Researcher: One threonine, on a helix of the target, is ringed by loops of our nanobody. The target is an M48 family metallopeptidase from an uncultured Alistipes species.

Its sequence is: RAALPPQLDPREEREQTEALRRAAQADLPPRIERLARQKGLRYAGLTIRAARTKWGSCSGRNTISLNLYLMTLPEHLRDFVILHELCHTVHHDHSPRFHALLDRLTGGREKELARELKRFAIRG

The starting nanobody is: QVQLQESGGGLVQPGGSLRLSCAASGRTSGTYAWGWFRQAPGKGREFVASITLLNGNTDYTDSVKGRFTISRDNAKNTMYLQMNNLKPEDTATYYCARVKTPSVRVSPGDEAHWGQGTQVTVSS

Structure prediction before any mutation:
């Protein structure tokens, strides 16, 4: 193949992923701590990992998992994903109560932000 | 090291379109995003648009959203900025960059390799 690949070669992809992991480990813990405090929410723990299909998740025990690829999102969407997972510490479904809480915490912008987030890739 | 060459600038009437290109050659490791920045006379360099290498996520400054589209052609190792509905306030020297910060949102102060710049002038 004479041209560069459509994406990165495997070594470069690993290098990029590890750099994102380090950046996520520096950014996401203080970010979720700040957002939780500001919104009066609590969580039992945080893990940071790579995932193909989800930006984050919240366990039934309120342990939040955040995808290191959040570092490839604009900061306001990074915050939105975190608030989404923090809302799951209160409502463990996607009921009207969950959406009402998330909408309140985002200043009425839940649907706008959710639509914007759909434009972004988790993995290329 | 990465060598960057911008092209595609020119004089255009308001409402017109231009497509900027930035071709990269040489070693790309250690950089995490492509960026376009611009600098109008008497002003500082400002962020315009970016696209991450790993997953192709993009970000834009508010004043160009809906009008400008950043894209890449990995086979040609080239980034593009499609600029539609150009306005006099878009007049500036446009610089491409390969950014060393693993984030989609970049600033003029981030470590980067820079191109030489290409002039865009929007005037009747």
């Amino acid at each position: 193949r004479a041209a560069l690949p459509p994406q990165l070669d495997p070594r470069e992809e690993r290098e990029q992923t590890e750099a994102l992991r380090r950046a996520a480990q520096a950014d996401l813990p203080p970010r979720i701590e700040r957002l939780a405090r500001q919104k009066g929410l609590r969580y039992a723990g945080l893990t940071i990992r790579a995932a193909r299909t989800k930006w984050g998740s919240c366990s039934g025990r309120n342990t939040i998992s955040l995808n290191l690829y959040l570092m490839t999102l604009p900061e306001h969407l990074r915050d939105f994903v975190i608030l989404h997972e923090l809302c799951h510490t209160v409502h463990h479904d996607h009921s009207p109560r969950f959406h009402a809480l998330l909408d309140r915490l985002t200043g009425g912008r839940e649907k706008e932000l959710a639509r914007e987030l759909k434009r972004f890739a988790i993995r290329g | 090291q990465v060598q960057l060459q911008e092209s595609g600038g020119g004089l255009v009437q308001p409402g017109g379109s231009l497509r900027l290109s930035c071709a990269a050659s040489g070693r790309t490791s250690g950089t995490y995003a492509w960026g376009w920045f611009r600098q109008a006379p008497g002003k500082g360099r400002e962020f315009v648009a970016s696209i991450t290498l790993l997953n192709g996520n993009t970000d834009y400054t508010d004043s160009v959203k809906g009008r400008f589209t950043i894209s890449r052609d990995n086979a040609k190792n080239t980034m593009y900025l499609q600029m539609n509905n150009l306005k006099p306030e878009d007049t500036a020297t446009y610089y491409c960059a390969r950014v060393k910060t693993p984030s989609v949102r970049v600033s003029p102060g981030d470590e980067a390799h820079w191109g030489q710049g290409t002039q865009v002038t929007v005037s009747s």

Modeller: That is the target's Thr72, with both chains numbered sequentially rather than by an antibody scheme. Every structure and change in binding here is computed, not measured. Each variant is built on the baseline, the best design so far, and compared with it.

Researcher: Are Asn57Arg and Val104Pro together expected to increase the binder's affinity?

Modeller: No, a large decrease is expected. The binder's Asn57, in CDR2, hydrogen-bonds to the target's Thr72 and Ala121 backbone, while its Val104, in CDR3, rests on Thr72, Leu73 and Pro74. Arginine may be too long, and proline may distort the loop, but the variant has no reliable pose and neither mutation can be singled out.

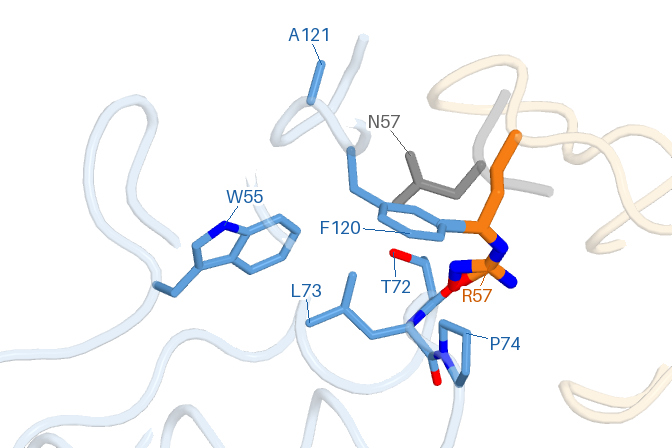
Asn57Arg near the target's Thr72, Phe120 and Ala121, with the old side chain gray, the new one orange and target residues blue. Each close-up shows one of several predicted models, with close polar atoms joined by dashes; the discussion ignores those that don't recur across predictions.

Researcher: What's the verdict on Leu54Ala?

Modeller: Unfavourable, with weaker predicted binding. This CDR2 leucine lies against the target's Glu13, Gln16 and Tyr69. The variant's placement is uncertain, but alanine's methyl group probably leaves that surface uncovered.

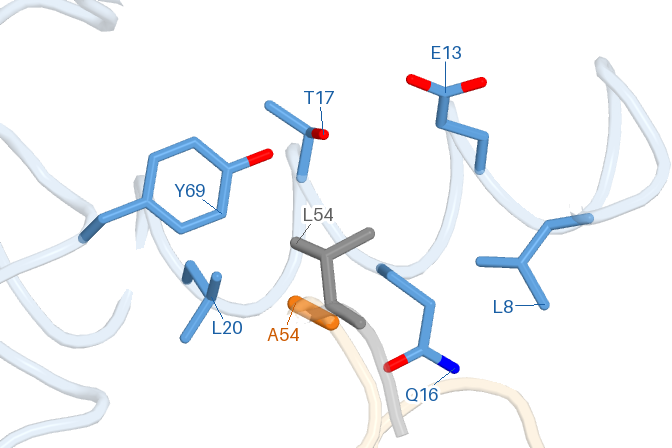
Leu54Ala beside the target's Glu13, Gln16 and Tyr69.

Researcher: Should Ser29Thr with Asn57Trp be avoided?

Modeller: Yes, predicted binding drops sharply. The binder's Ser29, in CDR1, only grazes the target's Glu12 and Glu15. Trading Asn57's hydrogen-bonding amide for a bulky indole seems the likelier cause, but that is a guess, with paired mutations and no dependable pose.

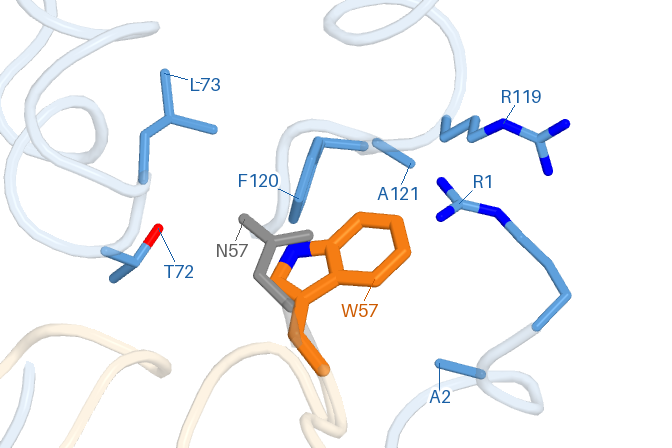
Asn57Trp near the target's Thr72, Phe120 and Ala121.

Researcher: How does Asn55Val with Val104Pro stack up against the baseline?

Modeller: Behind it in predicted binding. The binder's Asn55, in CDR2, hydrogen-bonds to the target's Thr72 and the backbone of Ala121 and Ile122. Valine's side chain cannot do that, although the proline may contribute too, and how this variant sits is unresolved.

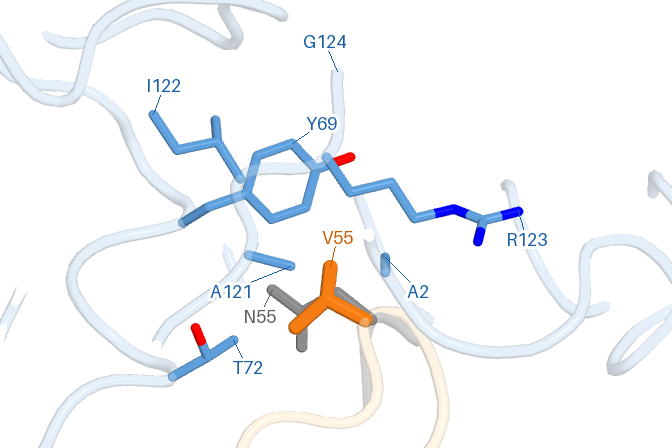
Asn55Val near the target's Thr72, Ala121, Ile122 and Arg123.

Researcher: Could Asp59Arg cost the binder some of its grip?

Modeller: Yes, the modelled grip loosens. This CDR2 aspartate rests against the target's Pro74. Reversing its charge may bring repulsion from the target's nearby Arg78, though there is no trustworthy pose to confirm that.

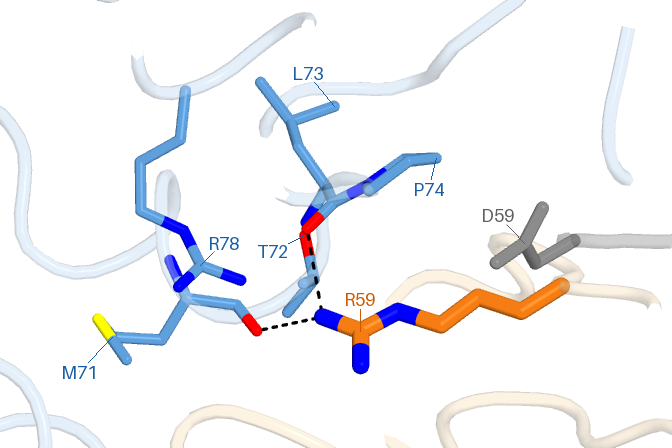
Asp59Arg near the target's Pro74 and Arg78.

Researcher: Is Leu53Ile expected to increase affinity?

Modeller: Yes, an increase is expected. The CDR2 leucine only brushes the target's Leu8 and Gln16, whereas isoleucine packs against both. Branching closer to the backbone seems to put the same hydrophobic bulk where this surface can use it. The binder's Asp59 loses its contact with the target's Pro74, but Ile53 joins the baseline.

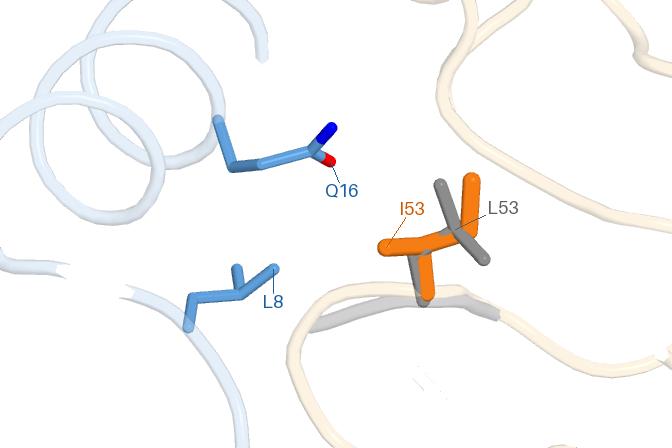
Leu53Ile beside the target's Leu8 and Gln16.

Researcher: What's the verdict on Pro102Phe with Ser103Asn?

Modeller: Favourable: predicted binding improves. In the baseline, CDR3's Pro102 leans on the target's Leu20. Phenylalanine spreads across Ala19, Leu20, Ala23 and Met71, a hydrophobic patch well suited to a broad ring. The binder's Ser103 skims the target's Met71 and Arg78, and asparagine extends that light touch along Thr72 to Glu75. The pair shares the credit, and both mutations are carried forward.

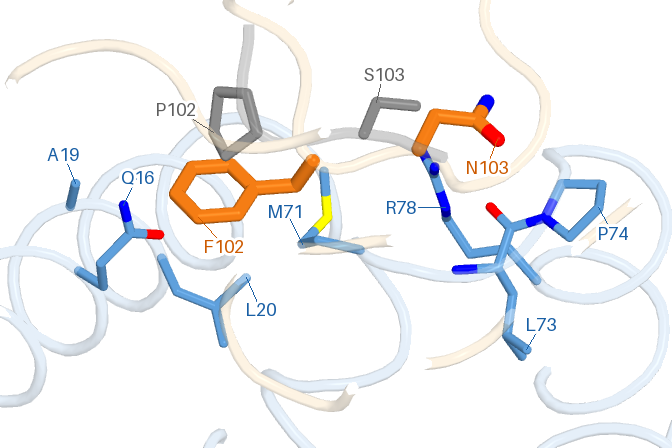
Pro102Phe and Ser103Asn near the target's Ala19, Leu20, Met71 and Arg78.

Researcher: Should Tyr32Asp with Gly56Gln be avoided?

Modeller: Yes, computed binding drops. CDR1's Tyr32 covers the target's Gln16 and Ala19, while aspartate keeps no stable contact. In CDR2, Gln56 reaches the target's Pro5, where glycine had no steady partner, and Thr58 gains a backbone hydrogen bond to the target's Arg119. However, the binder's Ile53 comes away from Leu8 and Gln16, and its Asn55 from Tyr69. The lost packing presumably outweighs the gains, though either mutation could be responsible.

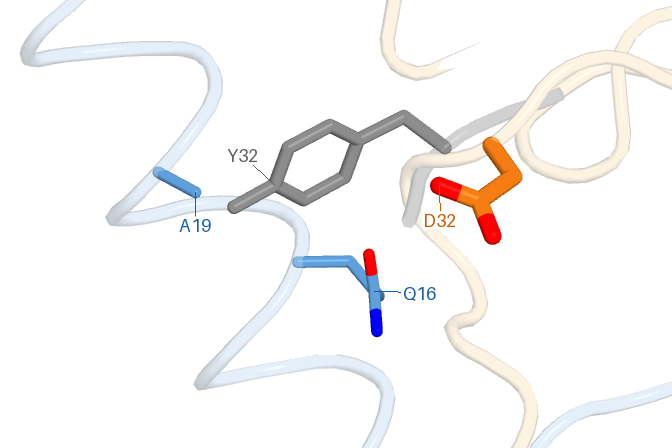
Tyr32Asp beside the target's Gln16 and Ala19.

Researcher: How does Asn55Leu with Asn57Tyr compare with the baseline?

Modeller: Far behind it in the predictions. The binder's Leu55 still lies against the target's Tyr69 and Arg123, but gives up the hydrogen bonds to Thr72 and the Ile122 backbone. Its Tyr57 keeps a hydrogen bond to the Ala121 backbone and adds packing on the target's Trp55, Thr72 and Leu73. Extra bulk apparently cannot replace well-matched polar contacts here, although the mutations' effects aren't separable.

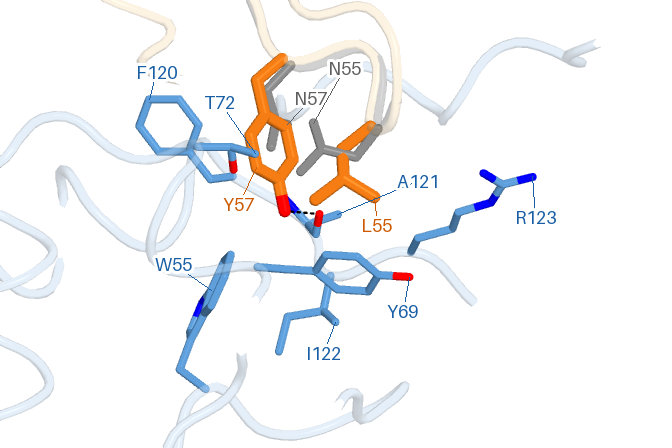
Asn55Leu and Asn57Tyr among the target's Trp55, Tyr69, Thr72, Ala121 and Ile122.

Researcher: Could Phe102Tyr cost the binder some grip?

Modeller: Yes, the grip is predicted to loosen. The ring still meets the target's Leu20, Ala23 and Met71 but leaves Ala19, and the binder's Tyr32 loses its packing on Gln16. The added hydroxyl may be awkward on such a nonpolar patch, nudging the ring aside.

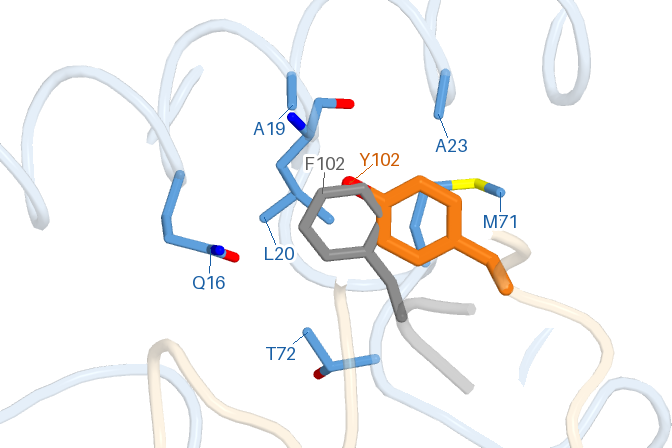
Phe102Tyr near the target's Ala19, Leu20, Ala23 and Met71.

Researcher: Is Asn103Val expected to raise affinity?

Modeller: No, a decrease is expected. Valine brushes much the same stretch of the target, apart from Glu75. An amide may better suit the charged Glu75 and Arg78, but such faint contacts don't really explain the result.

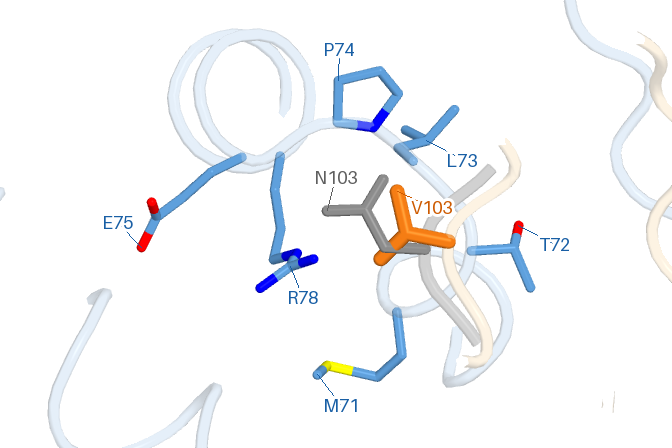
Asn103Val near the target's Met71, Pro74, Glu75 and Arg78.

Researcher: What's the verdict on Thr58Leu?

Modeller: Neutral, with predicted binding about unchanged. This CDR2 threonine grazes the target's Arg119 and Phe120, and leucine grazes only Phe120, so there is probably little for it to bury. The baseline keeps Thr58.

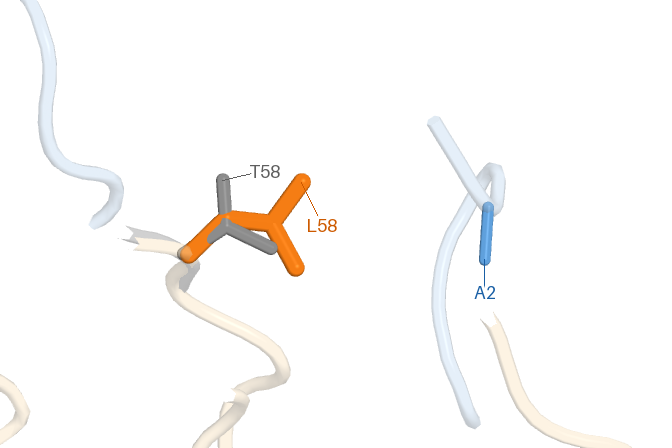
Thr58Leu with the target's Ala2.

Researcher: Should Phe102Leu be avoided?

Modeller: Yes, modelled binding falls steeply. Leucine holds the target's Ala19 and Leu20 but misses Ala23 and Met71. The binder's Leu54 gains packing on the target's Glu13, and its Arg98 a salt bridge to Glu12, without making up the loss. Being hydrophobic seems insufficient without the ring's reach, which would also explain why tyrosine costs less.

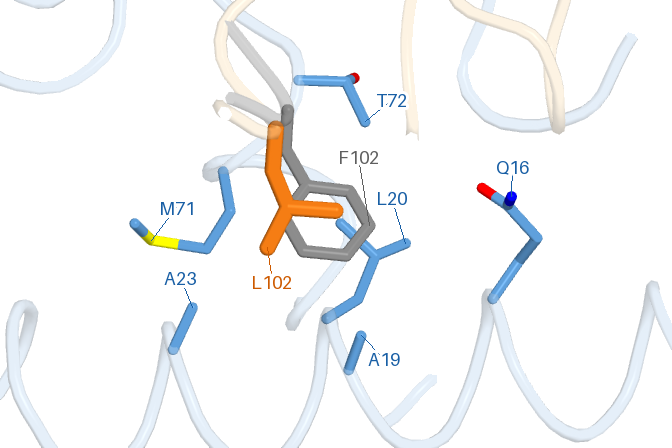
Phe102Leu near the target's Ala19, Leu20, Ala23 and Met71.

Researcher: How does Gly56Ser stack up against the baseline?

Modeller: Roughly level in predicted binding. Neither residue makes lasting contact with the target, and CDR2 appears to tolerate the small side chain. Gly56 stays.

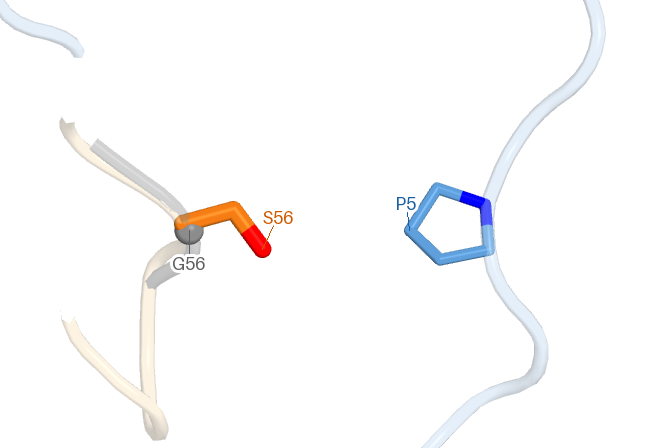
Gly56Ser with the target's Pro5.

Researcher: Could Asn55Asp with Phe102Asp cost the binder some grip?

Modeller: Yes, the predicted grip loosens greatly. At binder position 55, aspartate lacks the amide group that can donate hydrogen bonds to the target's Thr72 and Ile122 backbone. At 102, it replaces the ring that covers the hydrophobic patch with a charge. Either could hurt, and no convincing pose emerges.

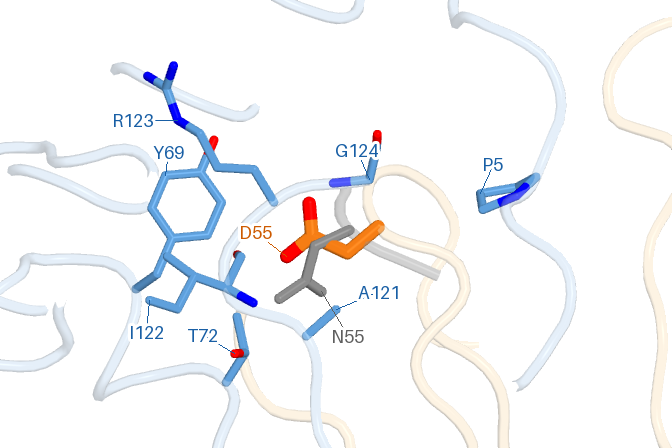
Asn55Asp, with the variant laid onto the baseline's pose, near the target's Tyr69, Thr72, Ile122 and Arg123.

Researcher: Which design comes out best overall?

Modeller: The one carrying Leu53Ile, Pro102Phe and Ser103Asn. It is predicted to bind far better than the starting nanobody, with moderate confidence in the modelled interface.

Its sequence is: QVQLQESGGGLVQPGGSLRLSCAASGRTSGTYAWGWFRQAPGKGREFVASITILNGNTDYTDSVKGRFTISRDNAKNTMYLQMNNLKPEDTATYYCARVKTFNVRVSPGDEAHWGQGTQVTVSS

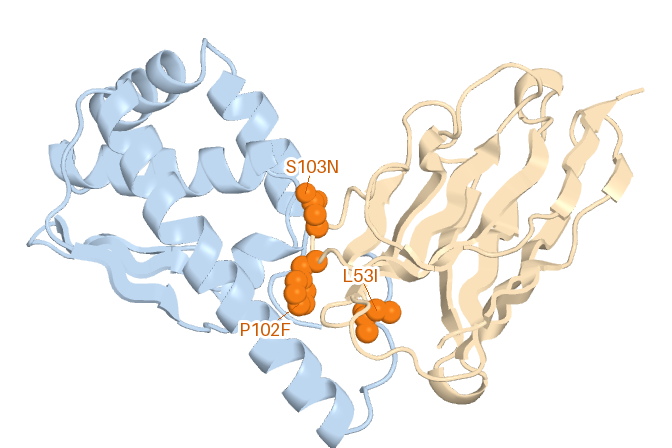
The whole final complex, with the target pale blue, the binder pale orange and the side chains changed by Leu53Ile, Pro102Phe and Ser103Asn as orange spheres.

Researcher: So what does this target want from a binder?

Modeller: The predictions favour close nonpolar packing beside precise hydrogen bonds. Binder position 102 does best with phenylalanine, spanning the target's Ala19, Leu20, Ala23 and Met71. The binder's Ile53, Leu54 and Tyr32 surround the target's Gln16, reaching Leu8, Tyr69 and Ala19 respectively.

On the polar side, they favour keeping the binder's Asn55 and Asn57, which bond to the target's Thr72 and its backbone at Ala121 and Ile122, although both were only changed in paired mutations. The binder's Asp59 ends up in a salt bridge with the target's Arg119, its Val104 rests on Pro74 and Phe120, and asparagine is preferred over valine at 103. Binder positions 56 and 58 tolerate serine and leucine respectively, without benefit.

The predictions argue against shrinking Leu54, reversing Asp59's charge, or putting a smaller or more polar side chain at 102. More tentatively, they discourage aspartate at 32, proline at 104, hydrophobic or acidic residues at 55, and bulky ones at 57.